# Designing a minibinder against a halobacterial guanylyltransferase

The target is adenosylcobinamide-phosphate guanylyltransferase from Halobacteria.

Target sequence: MAGGRGTRLDTDGEKPLFPLAGRPLIDHVLDALDASGVASVVVATSPSTPETAAHVSVPTVETPGEGYVADLDAALADDRLARPTLTVAADLPLLTGAVLDRLRRAHESGSLTVAVPAARKHELGVSVDTTFDHDGRTVAPTGVNVVGGDPSRTLVVDEPRLAVNVNRPCDAAVARAWLRS

Starting binder, 66 residues: GIELLEKDYERLAEKAERIIEEQPELAAPERREELARKVSAPYALPAAFLDDLIEYIPEYRARRRR

Modelled complex:
Amino acid sequence: MAGGRGTRLDTDGEKPLFPLAGRPLIDHVLDALDASGVASVVVATSPSTPETAAHVSVPTVETPGEGYVADLDAALADDRLARPTLTVAADLPLLTGAVLDRLRRAHESGSLTVAVPAARKHELGVSVDTTFDHDGRTVAPTGVNVVGGDPSRTLVVDEPRLAVNVNRPCDAAVARAWLRS
Amino acid sequence: GIELLEKDYERLAEKAERIIEEQPELAAPERREELARKVSAPYALPAAFLDDLIEYIPEYRARRRR
């Protein structure tokens, strides 16, 4: 999902195009998807991200930019997407094909929310926005999901590459430092 | 992160109405959690939103019936 503006990143541009280690955020994610076993990739864009739509070389689907539910409905109406559908946020620059394939193997049926321990985000020094309790642990959603209907479950994975969503300058600094090492 | 707008909740409540039209027994108060789960599953919504949705759907339905 690549429909956001980068207002929290102290930039005037589109968030998916925010440069990290010399490359747009979304290009890091697209490279991870390309290195994984997924069969096809479609980028969901919105009226807020026309430059992102022009930048990517993979197919795009336009979404209304009217909230998560409306945008996901529009994206999933596109016949190019396999079912069940893996959805990946465009703000995970440390994502790799191996991490994606691990998650794909862990999925059995239905829908999956992939989450990381909130403590891991704190340890890494990245921002934490949304959290929830799962089996007595405070966890944060990663922006990686499988949309496959019922049943729906949460998979908690203590994987640092899934804990770094770039939303604020501190997140970008952590991701940049990781990529230099 | 996933953030839900008021329009997202309204859209989910409208989908709940369609589910109830097909399965009226899901309108029962004791089945509110089951209904919320059925509505949210296609969107892989985190569990954090489930309690909100359990409360929102009956309120939305009451407003529309007046």

The site spans a target helix carrying Y68, V69 and D73, strands bearing S111, T113, F132 and V147, and neighboring loops. All structures and binding effects here are computed rather than measured, so they may be mistaken. Each mutant is built from and compared with the incumbent, the best design so far.

## Mutant 1

Q: What follows from swapping D to V at position 8 (helix 1) and A to Y at position 48 (helix 3)?

A: The pair is predicted to destabilize the complex severely, leaving no reliable pose. Binder D8 hydrogen-bonds to the backbone of target Y68 and V69, which valine's side chain cannot do. Binder A48 rests against target F132, where tyrosine may be too bulky. Either swap could be responsible.

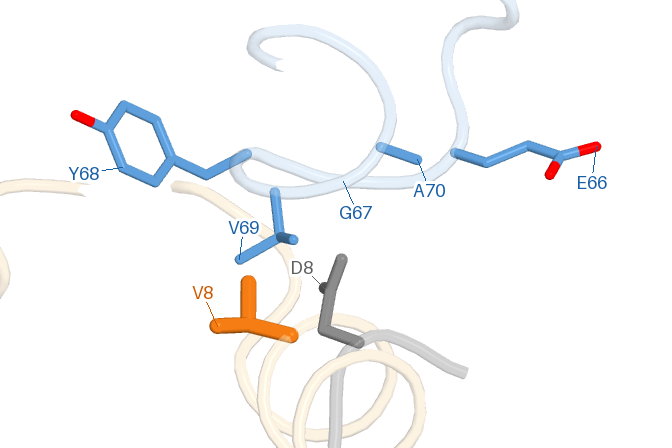
D to V at position 8 is shown near target G67, Y68 and V69, with the old side chain gray, the new orange and target residues blue. Dashes in these pictures mark polar contacts in a single prediction; the text counts only contacts that most of the models share.

## Mutant 2

Q: How do I to S at position 2 and E to I at position 3, in the opening loop, fare?

A: Predicted stability is essentially unchanged, and the incumbent stays. Binder I2 lies against target Y68, whereas S2 only grazes target T130. Position 3 loses contacts that were already faint, so this tip seems to contribute little.

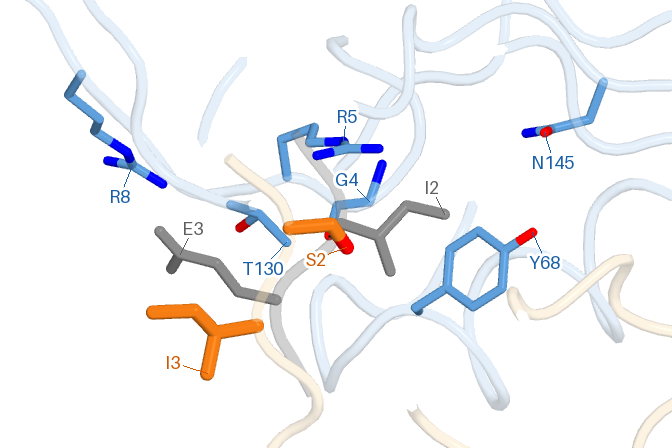
I to S at position 2 and E to I at position 3 appear with target R8, Y68 and T130.

## Mutant 3

Q: Helix 2 receives R to K at position 37 and P to R at position 42. What happens?

A: This mutant is predicted to stabilize the complex and becomes the incumbent. Position 37 loses a glancing contact with target D150, and position 42, formerly brushing target L72, L76 and V147, now brushes only V147. Elsewhere, binder A41 and A44 gain packing against target S152 and V147 respectively, while binder K15 loses its salt bridge to target D73. Better seating of neighboring residues may explain the gain.

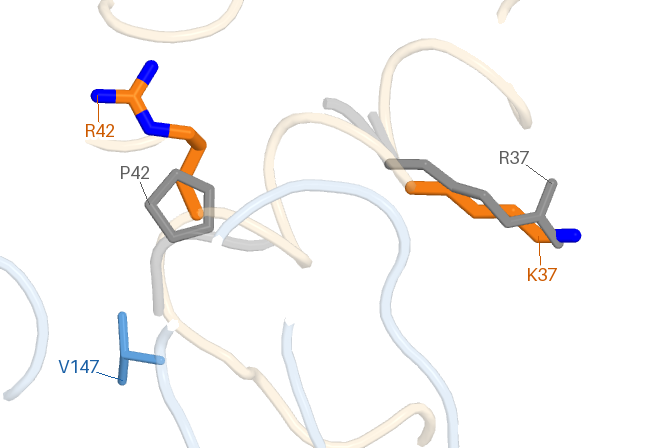
P to R at position 42 and R to K at position 37 appear with target V147.

## Mutant 4

Q: What about two loop swaps, L to T at position 5 and A to G at position 44?

A: They are predicted to destabilize the complex. Binder L5 packs against target G67, while T5 merely skims E66 and G67. Binder A44 makes a backbone hydrogen bond to target T113 and nestles against N145 and V147, but glycine hardly reaches them. The looser fit apparently outweighs any benefit from binder K15 regaining its salt bridge.

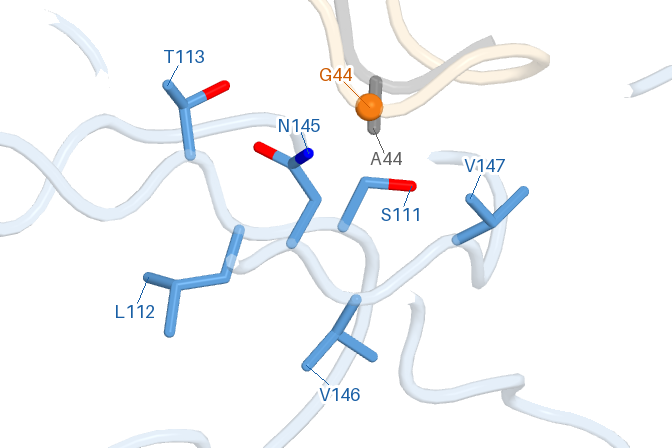
A to G at position 44 is shown with target T113, N145 and V147.

## Mutant 5

Q: What comes of L to I at position 4 (opening loop) with A to Q at position 48?

A: Strong destabilization is predicted, and the binder cannot be placed confidently. Isoleucine's different branching might disturb binder L4's fit against target Y68, or the longer, polar glutamine might sit poorly against target F132.

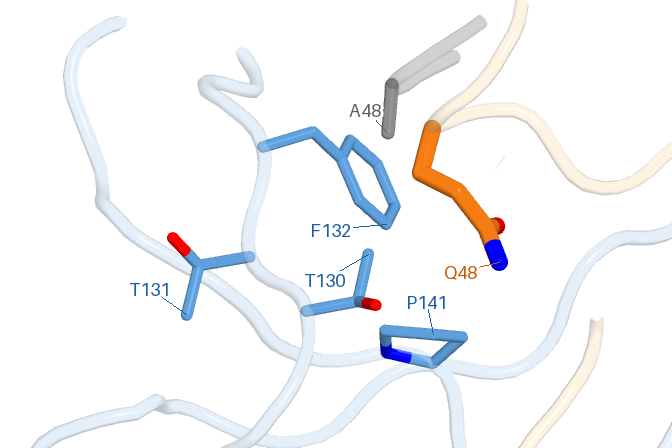
A to Q at position 48 is shown with target F132 and P141.

## Mutant 6

Q: How does E to I at position 3 combine with A to G at position 48?

A: The combination is predicted to destabilize the complex greatly, with no dependable pose. Binder E3 only grazes target Y68, and the same swap appears harmless in mutant 2, so suspicion falls on G48. Glycine removes the methyl group facing target F132 and may loosen helix 3.

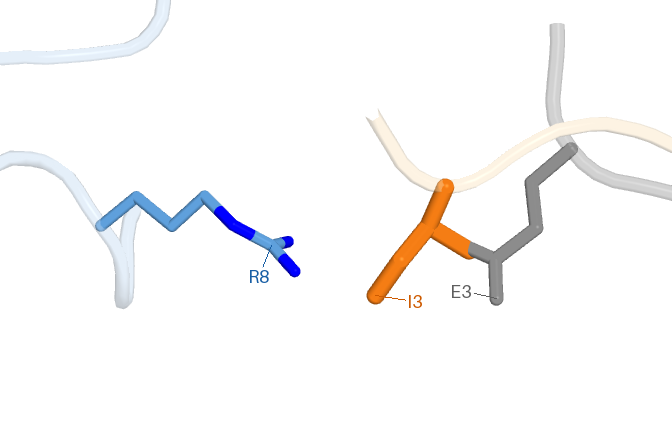
E to I at position 3 is overlaid on the incumbent's pose beside target R8.

## Mutant 7

Q: What is the effect of A to R at position 44 plus A to L at position 48?

A: The complex is predicted to be sharply destabilized, and its arrangement becomes uncertain. Binder A44 fits against target N145 and V147, and binder A48 against target F132. Either larger replacement could crowd its spot.

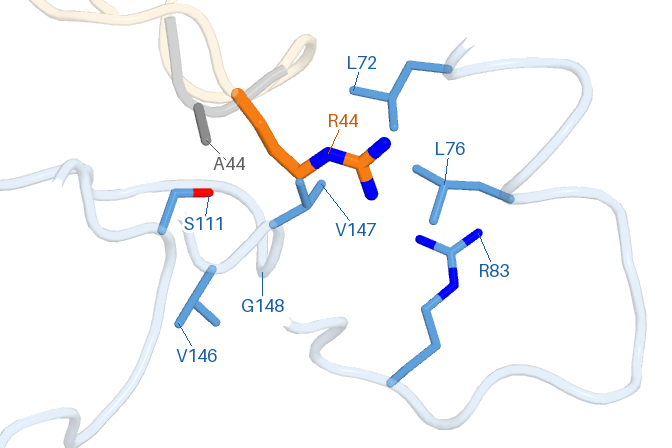
A to R at position 44 is overlaid on the incumbent's pose near target L72, S111 and V147.

## Mutant 8

Q: How do L to Q at position 4 and K to R at position 38 (helix 2) fare?

A: They are predicted to destabilize the complex heavily, and no trustworthy pose emerges. Glutamine puts a polar group where leucine meets target Y68. Arginine keeps the charge of binder K38 but may alter its salt bridge to target D150. The effects cannot be separated.

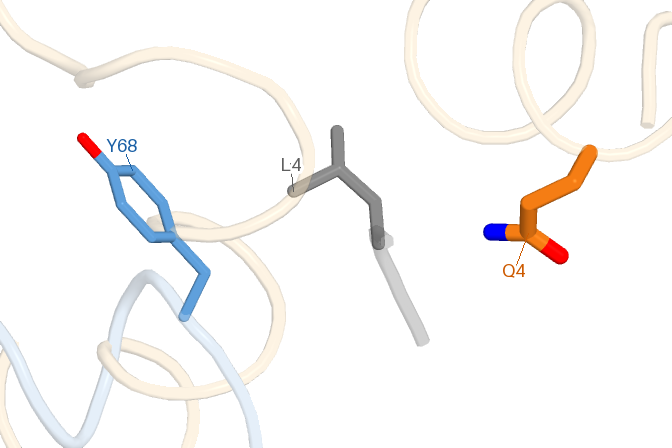
L to Q at position 4 is overlaid on the incumbent's pose beside target Y68.

## Mutant 9

Q: What does K to E at position 15, in helix 1, do alone?

A: It is predicted to stabilize the complex greatly, giving a new incumbent. Binder K15 only brushes target D73, and E15 has no lasting target contact. Meanwhile, binder R42 gains packing and a backbone hydrogen bond with target R83, despite their like charges. The charge reversal may shift how the binder sits, but position 15's own contacts do not explain the gain.

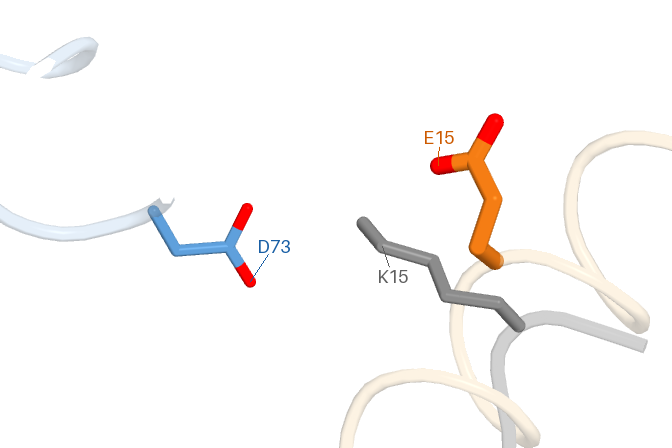
K to E at position 15 is shown with target D73.

## Mutant 10

Q: What follows from R to K at position 11 (helix 1), Y to I at position 43 (helix 2) and A to I at position 48?

A: Together they are predicted to destabilize the complex severely, leaving the pose unresolved. In the incumbent, R11 forms a salt bridge with target D73, while binder Y43 hydrogen-bonds to that aspartate and covers target V69 and L72. Shortening both could undo this network, and I48 may crowd target F132.

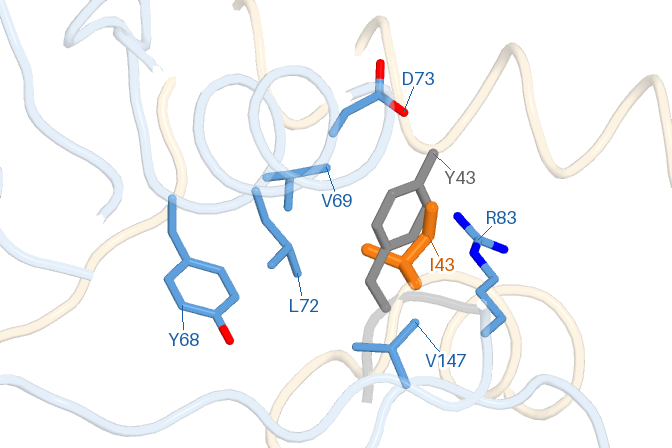
Y to I at position 43 is shown with target V69, L72 and D73.

## Mutant 11

Q: What about Y to F at position 43 and, in the adjoining loop, A to V at position 44 and P to E at position 46?

A: A large destabilization is predicted, without a credible pose. Phenylalanine lacks the hydroxyl that bonds to target D73, valine adds bulk beside target V147, and glutamate replaces a ring resting on target P141. Any of these could contribute.

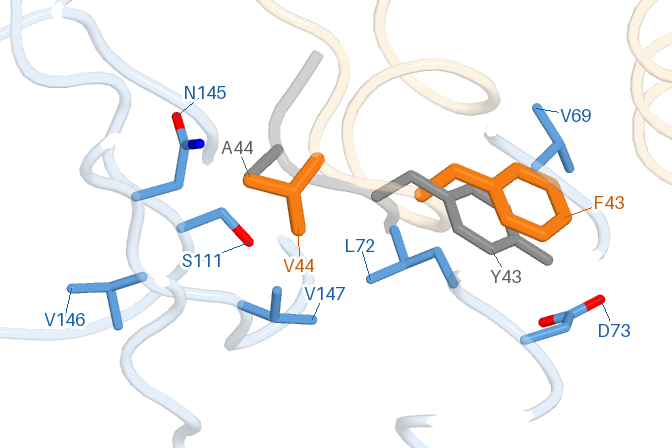
Y to F at position 43 and A to V at position 44 appear with target L72, D73 and V147.

## Mutant 12

Q: How does A to G at position 44 fare by itself?

A: This swap is predicted to destabilize the complex strongly. Alanine's packing against target V147 disappears, although G44 gains a backbone hydrogen bond to target T113 and binder A41 gains one to target G149. The methyl group seems to matter more, perhaps by filling space and restraining the loop.

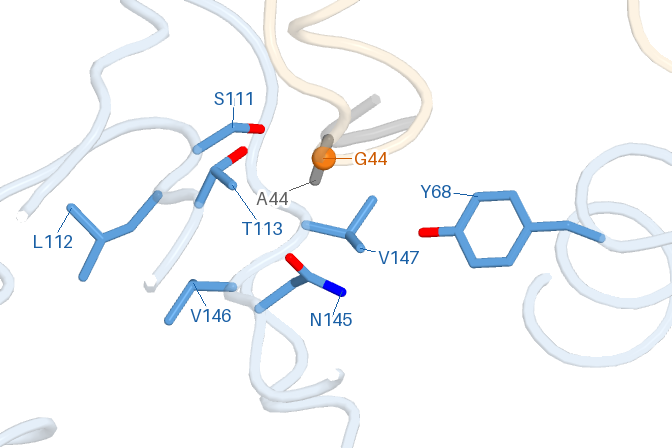
A to G at position 44 appears with target S111, T113 and V147.

## Mutant 13

Q: What comes of L to T at position 5, A to G at position 28 (a loop) and R to Y at position 42?

A: The trio is predicted to stabilize the complex and is carried forward. Binder T5 trades leucine's packing against target G67 for a hydrogen bond to the backbone of target E66, while binder K7 loses its salt bridge to E66. Binder Y42 keeps arginine's contacts with target R83, adds a hydrogen bond and removes the like-charge pairing. Position 28 has no steady target contact before or after. The new bonds and charge relief plausibly help, though no swap is isolated.

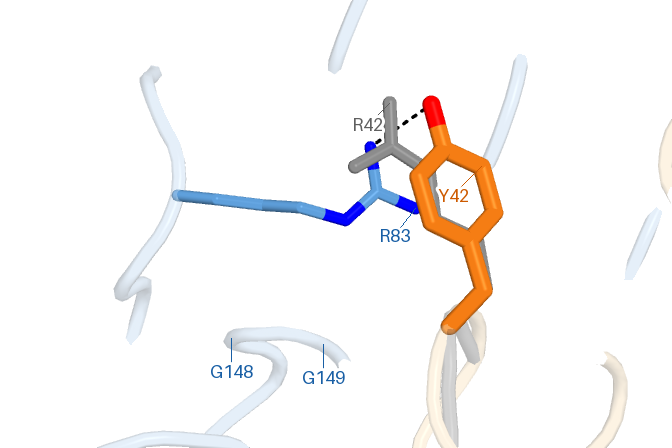
R to Y at position 42 is shown with target R83, G148 and G149.

## Mutant 14

Q: What does L to F at position 45, in the loop after helix 2, do?

A: The complex is predicted to be greatly destabilized. Both side chains lie against target Y68 and V69, so the contacts leave this unexplained. Perhaps the rigid ring fits less well than leucine.

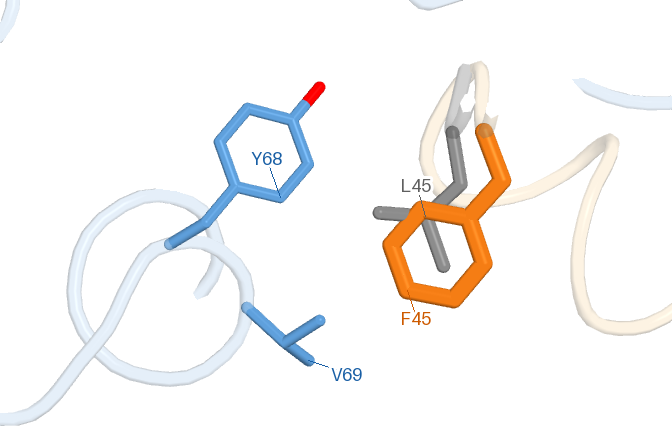
L to F at position 45 is shown with target Y68 and V69.

## Mutant 15

Q: How do D to N at position 8, A to G at position 41 (helix 2) and Y to A at position 42 fare?

A: They are predicted to destabilize the complex sharply, with no convincing placement. Neutral asparagine may weaken binder D8's hydrogen bonds to the backbone of target Y68, V69 and A70. The other swaps remove side-chain atoms facing target D150, S152 and R83.

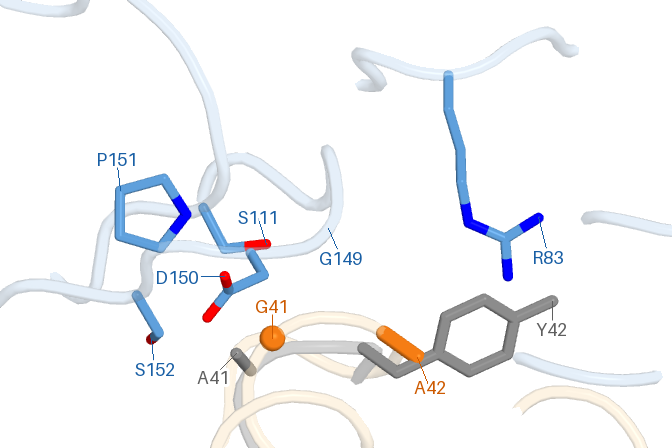
A to G at position 41 and Y to A at position 42 appear with target R83, D150 and S152.

## Mutant 16

Q: What is the effect of A to H at position 41 with A to V at position 44?

A: Severe destabilization is predicted, and the pose is uncertain. Binder A41 hydrogen-bonds through its backbone to target S111 and sits against D150 and S152, while binder A44 meets target V147. Added bulk at either position may push the binder off these strands.

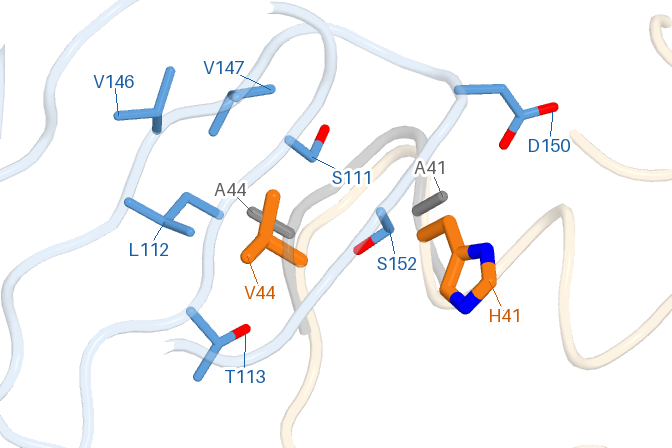
A to V at position 44 and A to H at position 41 appear with target S111, V147 and S152.

## What this target wants

Mutant 13 is the best design, with a confidently modelled interface and a complex predicted to be far more stable than the starting one. It carries T5, E15, G28, K37 and Y42.

Final sequence: GIELTEKDYERLAEEAERIIEEQPELAGPERREELAKKVSAYYALPAAFLDDLIEYIPEYRARRRR

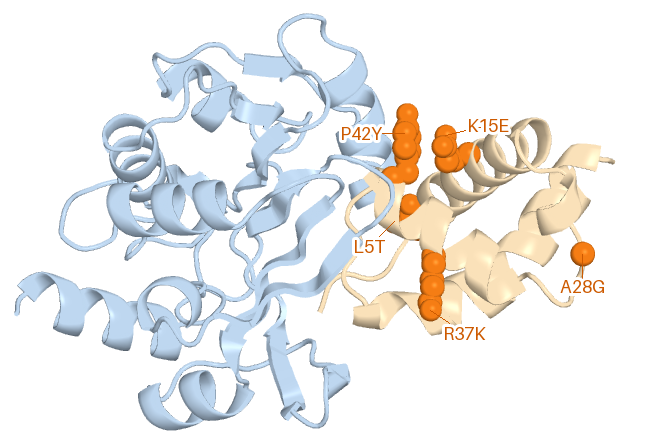
The whole final complex shows the target in pale blue and the binder in pale orange, with side chains that differ from the start as orange spheres.

At the target helix, the predictions favor aspartate at binder position 8 to bond with the backbone, R11 and Y43 to engage target D73, and leucine at 45 against target Y68 and V69. They also favor glutamate over lysine at binder position 15 and, less certainly, T5 beside target E66 and Y42 beside target R83.

Along the strands, they favor alanine at binder positions 41, 44 and 48, facing target S152, V147 and F132 respectively. Every mutant with glycine or a larger residue there fares worse, although only glycine at 44 is tested alone. The predictions therefore argue against trimming or enlarging these alanines, and against phenylalanine at 45.